Client: Which surface of the Pseudomonadaceae cold-shock protein does this nanobody cover?

Target: MDKPYDESPSAPTTGDDTPVVQHQGLVIELDAGQGRGRIETTDGRQLPFHRRDVAGGAFDGLRKGDQVRFAEELGDEGPEARKVERGEV

Starting nanobody: EVQLVESGGGLVKPGGSLRLSCAASGFTLSSATMFWFRQAPGKEREFVSAIYRSGSTDYADSVKGRFTISRDNAKNSLYLQMNSLRAEDTAVYYCVTWAEGGGQYGTYWGQGTLVTVSS

The two are predicted to dock like this:
């Protein structure tokens, strides 16, 4: 279990180190040269992620079509996927 | 329940064509991300093609320009048109979806259809 990571500008929620909500997603795009990817969410949005956002430095192990879990966080250009991990089916 | 049934595999000569079909039930195919994967003997499964919920498509570099993914909403079916077939395309081809079943998203696989490209 990760340390809670929902402390973007908002205050922590009641109860207080509430775990970061993990979402399910699907890897739909990978660009190894730029160290970037995109994830389709269960509600149909597409979120970008970067190499540094993949847990354990595992970006190069991801493939198109992998199911992942991730935390949605606000980045400089809007929502991004962070703490991306390959989900076991 | 989600079910996927592939068909259309067979023996074909190099340079030939085949069309694979995947009949879907238990969900609306046009509302889901759909894939074709393949697995050659002794190798890991590999991505072949996708059609996303938006309708946009994607292909592995090894098949780009030769294979075309499509769907038919009226028949709730997915297709893979395979042209200019090569020996390295020999594999079991799987229809795959990422969809919600039982309240949770998961990846669902068909049983596969064998394509053999040989003289």
């Amino acid at each position: 279990m990760d340390k809670p990571y929902d402390e973007s500008p908002s205050a922590p929620t009641t109860g207080d180190d509430t775990p970061v909500v993990q979402h399910q997603g699907l890897v739909i795009e990978l660009d190894a040269g730029q160290g970037r990817g995109r994830i389709e969410t269960t509600d149909g949005r597409q979120l970008p992620f970067h190499r540094r956002d993949v847990a354990g430095g595992a970006f190069d192990g991801l493939r198109k079509g992998d199911q992942v879990r991730f935390a949605e966080e606000l980045g400089d250009e809007g929502p991004e996927a962070r703490k991306v991990e390959r989900g076991e089916v | 329940e989600v079910q996927l049934v592939e068909s259309g595999g067979g023996l074909v000569k190099p340079g030939g064509s085949l069309r694979l079909s995947c009949a879907a039930s238990g969900f609306t195919l046009s509302s889901a991300t759909m894939f074709w994967f393949r697995q050659a003997p002794g190798k890991e499964r590999e991505f072949v093609s996708a059609i996303y919920r938006s309708g946009s498509t994607d292909y592995a570099d090894s098949v780009k320009g030769r294979f075309t993914i499509s769907r038919d909403n009226a028949k709730n079916s997915l297709y893979l048109q395979m042209n200019s077939l090569r020996a390295e395309d020999t594999a079991v081809y799987y229809c795959v979806t990422w969809a919600e079943g039982g309240g949770q998203y998961g990846t669902y696989w068909g049983q596969g259809t064998l394509v053999t490209v040989s003289s």

Consultant: It covers strands carrying the target's Leu26, Ile28 and Glu40, and loops carrying Thr42 and Lys64. Numbering is sequential along each chain, not an antibody scheme. All structures and binding effects here are computed estimates that experiments would have to confirm.

Client: Taking that nanobody as the template, what does F35K/D58E do?

Consultant: Predicted affinity falls sharply. Binder Phe35 lies against target Leu26 and Gly65, and binder Asp58 forms a salt bridge with target Lys64. The mutant has no reliable pose. Lysine may suit that nonpolar patch poorly, but neither mutation is tested alone.

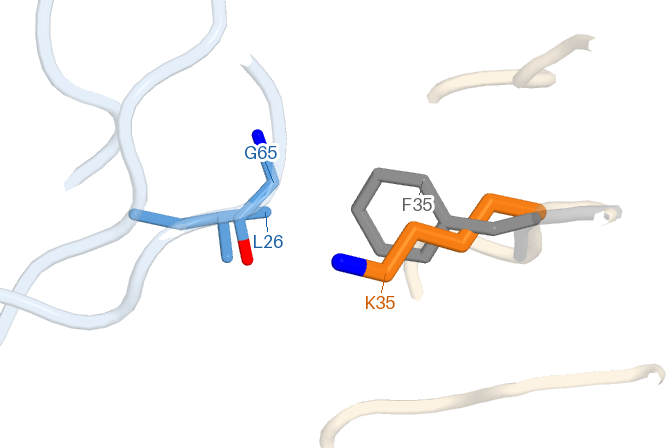
F35K overlaid on the template's pose near target Leu26 and Gly65, with the old side chain gray, the new orange and target residues blue. The close-ups each come from a single predicted structure, whose polar contacts are dashed; the text goes by what most predictions agree on, which may be fewer bonds.

Client: What about R53H?

Consultant: It underperforms in silico. Binder Arg53 rests on target Glu40 and hydrogen-bonds to the Thr42 backbone. Histidine may lack the reach, though its placement is uncertain.

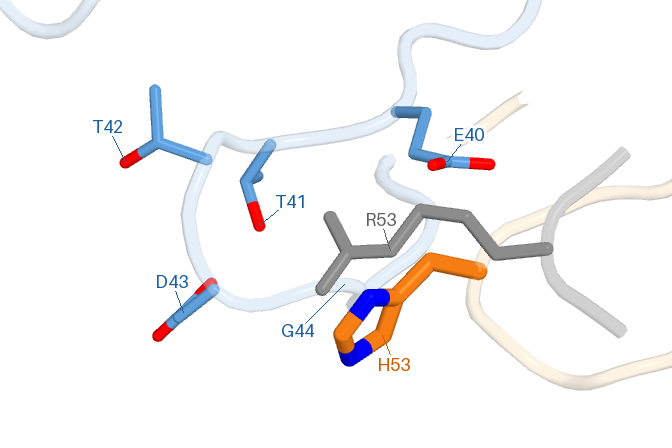
R53H beside target Glu40 and Thr42.

Client: And W98Y?

Consultant: Predicted affinity falls steeply. Trp98, in the binder's CDR3, spans target Gly25, Leu26, Glu40, Thr41 and Thr42 and hydrogen-bonds to Gln67. No dependable pose emerges with tyrosine, whose single ring probably cannot cover as much.

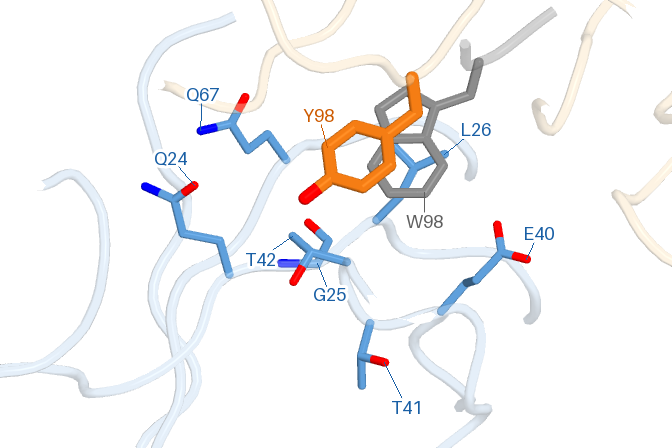
W98Y near target Leu26, Thr42 and Gln67.

Client: How does F35W/R53H fare?

Consultant: This mutant underperforms in silico, with its contacts unresolved. It enlarges the ring facing target Leu26 and Gly65 and removes the arginine beside Glu40. Since R53H alone is already unfavorable, tryptophan's effect is unclear.

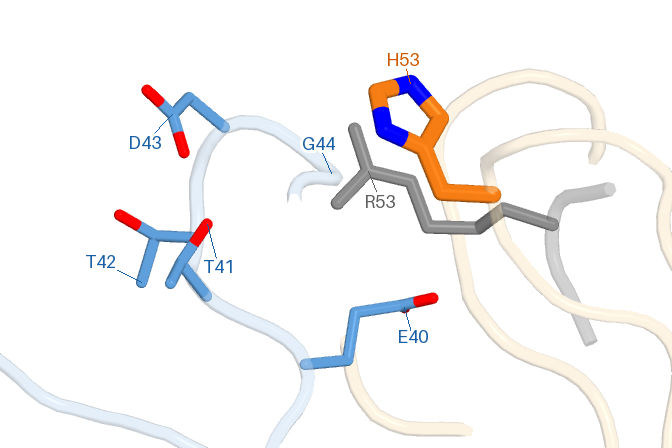
R53H from the double mutant, near target Glu40 and Thr42.

Client: What happens with Y52W?

Consultant: Predicted affinity falls. Binder Tyr52 leans on target Ile28 and hydrogen-bonds to its backbone. Tryptophan may be too bulky there, but there is no trustworthy pose to show it.

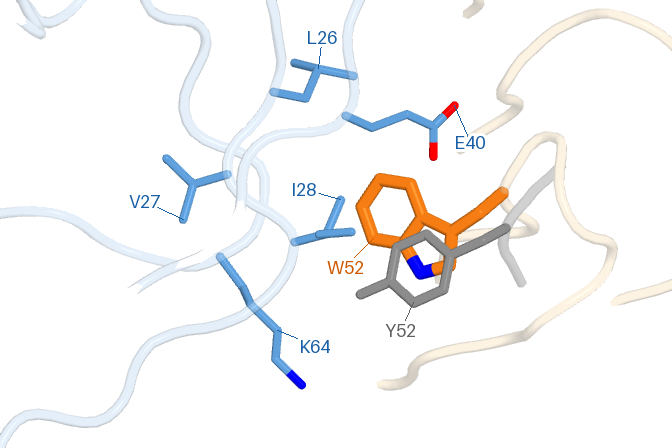
Y52W near target Val27 and Ile28.

Client: And T33I?

Consultant: Predicted affinity is about level, so the template stays. Binder Thr33 touches target Leu26 and hydrogen-bonds to Glu40. Isoleucine touches both without that bond, and binder Arg53 loses its bond to target Thr42. Extra packing may offset those losses.

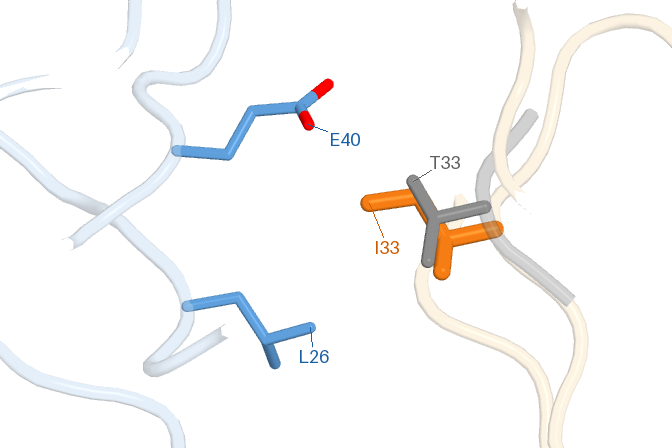
T33I beside target Leu26 and Glu40.

Client: What does F35E/R53L/W98M give?

Consultant: It underperforms heavily in silico and cannot be placed with confidence. Both aromatic side chains on target Leu26 are gone, as is the arginine reaching Thr42. Any of these losses, or the new negative charge, could contribute.

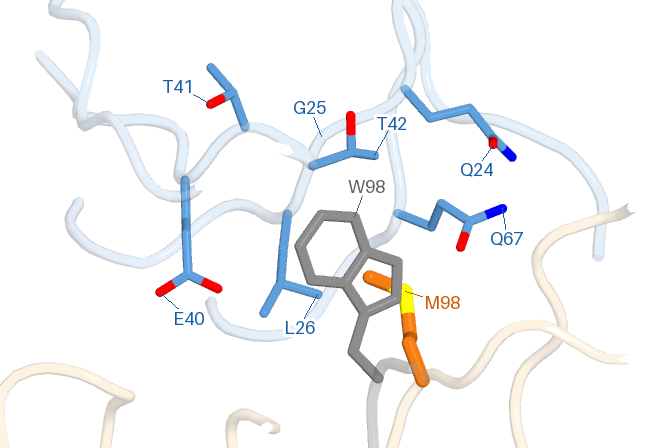
W98M overlaid on the template's pose near target Leu26, Thr42 and Gln67.

Client: What about R53A?

Consultant: Predicted affinity falls a long way, and the pose is uncertain. Alanine's methyl group cannot hydrogen-bond to target Thr42 and probably falls short of Glu40. Histidine's milder penalty also suggests that size or polarity matters here.

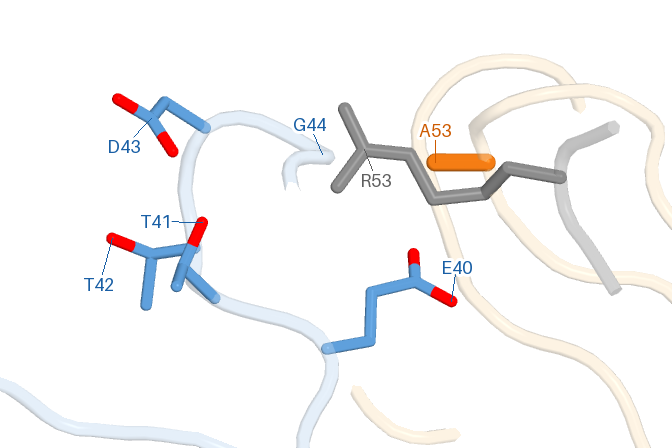
R53A near target Glu40 and Thr42.

Client: And G106S?

Consultant: Predicted affinity rises, and this mutant becomes the template. Binder residue 106 only grazes target Gln67 as either glycine or serine, so contacts don't explain the gain. Serine might make CDR3 less flexible.

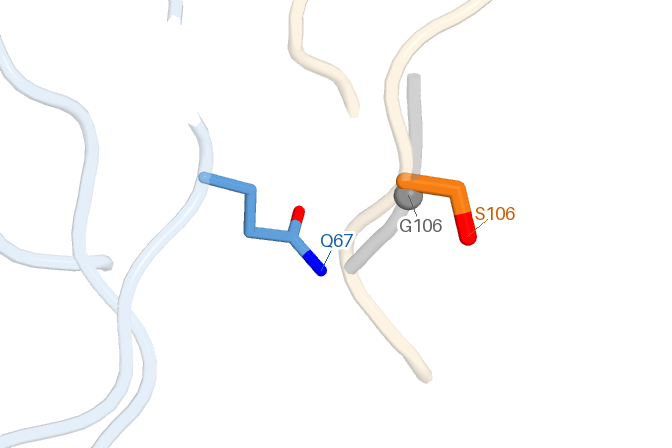
G106S near target Gln67.

Client: How does Y52L/Y105W fare?

Consultant: It outperforms the template in silico, and both mutations carry forward. Binder Leu52 still sits against target Ile28, without tyrosine's hydrogen bond. Binder Trp105 stays on target Thr42, while Tyr105's bonds to target Gln24 and the Thr42 backbone are absent in this model. Better nonpolar fit may compensate, though the credit cannot be divided.

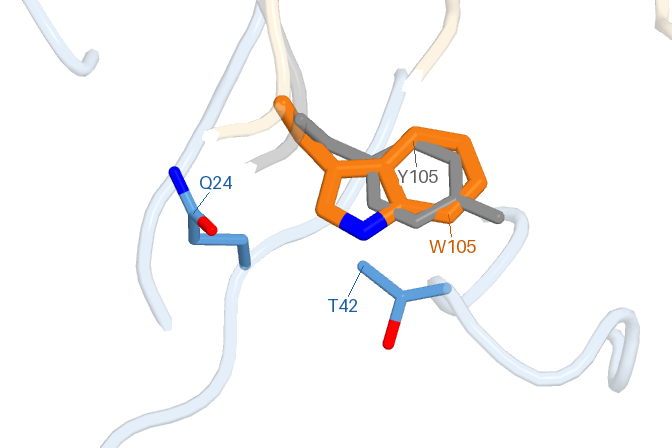
Y105W beside target Gln24 and Thr42.

Client: What happens with T33A?

Consultant: There is a large fall in predicted affinity. Alanine only brushes target Leu26 and Glu40, losing threonine's packing and hydrogen bond. Binder Phe35 also loses contact with target Gly65, although binder Glu44 gains a salt bridge to target Arg63. Given that isoleucine is tolerated, filling this space seems to matter more than the bond.

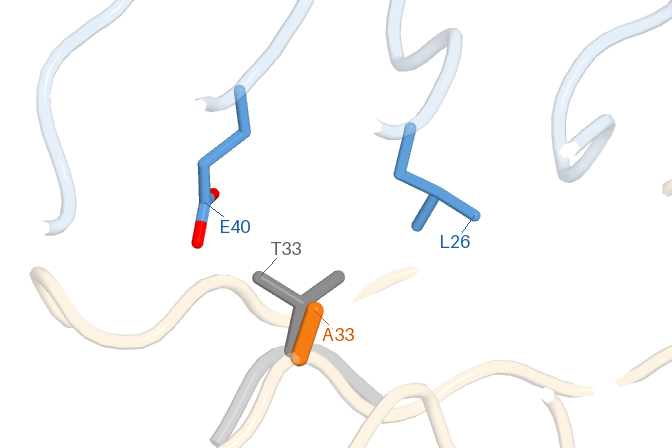
T33A beside target Leu26 and Glu40.

Client: And T57I/A99V/Q104V?

Consultant: This mutant outperforms in silico and becomes the template. None of these binder positions contacts the target steadily, before or after, but binder Arg45 gains a salt bridge to target Asp66. The branched, nonpolar side chains may act indirectly through loop shape, and no single one can be credited.

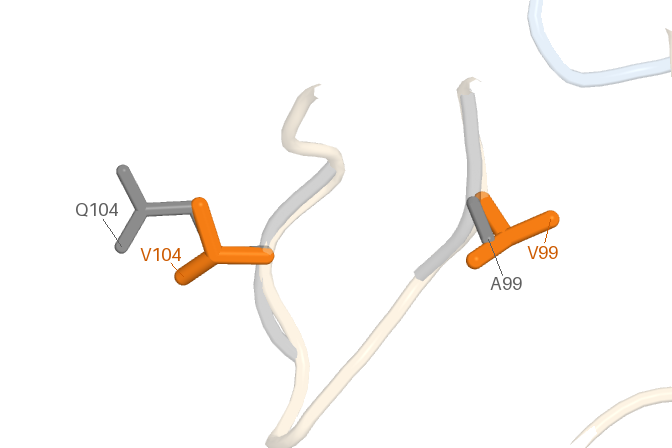
Q104V and A99V, with no target residue close enough to draw.

Client: What does T33Y/W98S do?

Consultant: Predicted affinity falls sharply, leaving no credible pose. Serine is probably too small to replace binder Trp98, which now also touches target Gln24. Tyrosine may crowd the spot where binder Thr33 meets target Leu26 and Glu40.

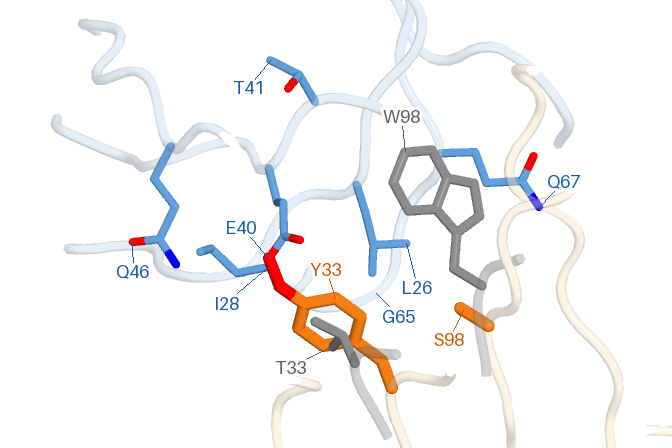
W98S and T33Y near target Leu26, Glu40 and Gln67.

Client: What about S30G?

Consultant: Predicted affinity is essentially unchanged, and the template keeps Ser30. Neither residue makes a lasting contact with the target, which fits that result.

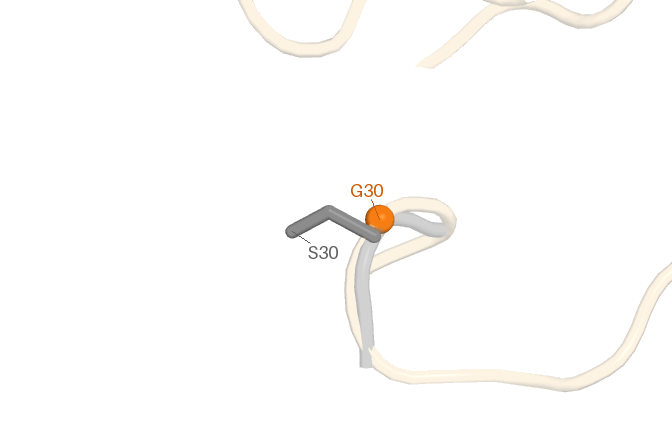
S30G, with no target residue close enough to draw.

Client: And F35V/W98L?

Consultant: It underperforms by a wide margin in silico, with no settled pose. Both replacements are hydrophobic but smaller than the rings covering target Leu26 and its neighbors. Hydrophobicity alone appears insufficient for this pair.

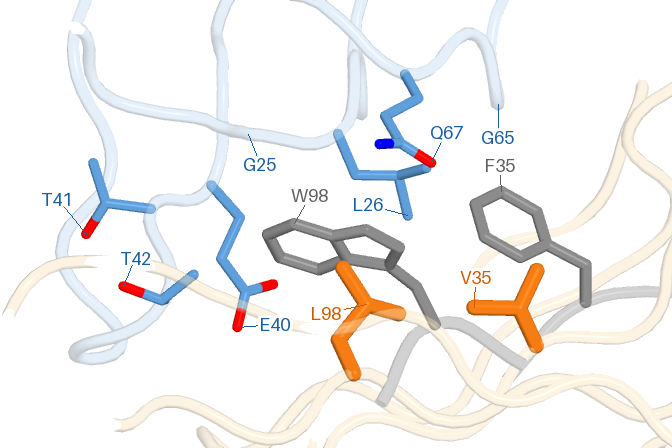
W98L and F35V near target Leu26, Thr42 and Gly65.

Client: How does L52I/R53E/S106P fare?

Consultant: Predicted affinity falls greatly, and the new contacts are unresolved. In this template, binder Arg53 also forms a salt bridge with target Glu40, which would probably repel glutamate. Isoleucine changes the shape facing target Ile28, and proline could distort CDR3 near target Gln67, so the cause may be shared.

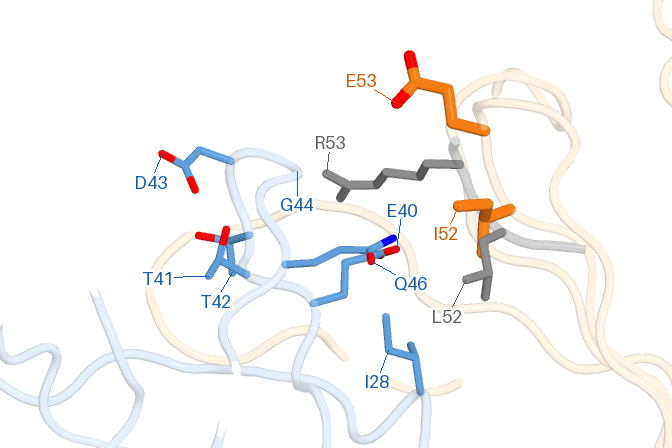
R53E and L52I overlaid on the template's pose near target Ile28, Glu40 and Thr42.

Client: Which design comes out best overall?

Consultant: The one carrying Y52L/T57I/A99V/Q104V/Y105W/G106S. It far outperforms the starting nanobody in silico, and its interface is predicted with moderate confidence.

Final nanobody: EVQLVESGGGLVKPGGSLRLSCAASGFTLSSATMFWFRQAPGKEREFVSAILRSGSIDYADSVKGRFTISRDNAKNSLYLQMNSLRAEDTAVYYCVTWVEGGGVWSTYWGQGTLVTVSS

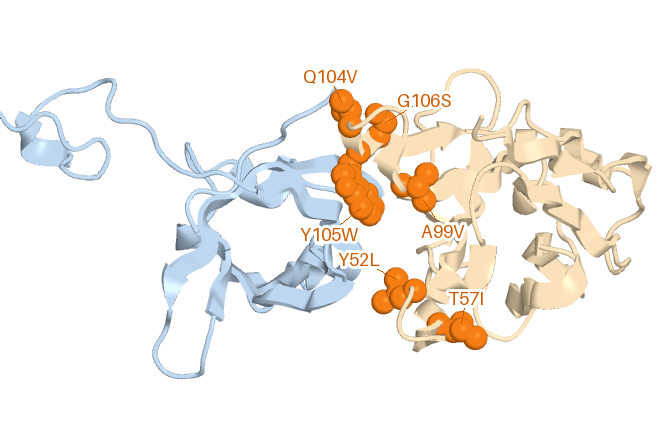
The final complex, with the target pale blue, the binder pale orange and side chains that differ from the start as orange spheres.

Client: So what does this target want from a binder?

Consultant: The predictions favor aromatic cover for target Leu26, supplied by binder Trp98 and Phe35. Beside them, binder position 33 suits a medium, branched side chain such as threonine or isoleucine. Position 53 suits arginine, whose length and charge serve target Glu40 and the Thr42 backbone.

Binder Leu52 and Trp105 are favored as a pair, lying on target Ile28 and Thr42 respectively. In the final model, Trp105 also makes backbone hydrogen bonds to target Gln24 and Gln67. Binder Phe47 and Asp58 meet target Lys64, and binder Arg45 pairs with target Asp66. The binder's Ser106 and its Ile57, Val99 and Val104 group are favored despite little direct contact.

The predictions argue against shrinking binder Trp98, shortening Arg53, or placing alanine at 33 or tryptophan at 52. Charged residues at 35 and glutamate at 53 also look unfavorable, though that evidence comes only from combined mutations.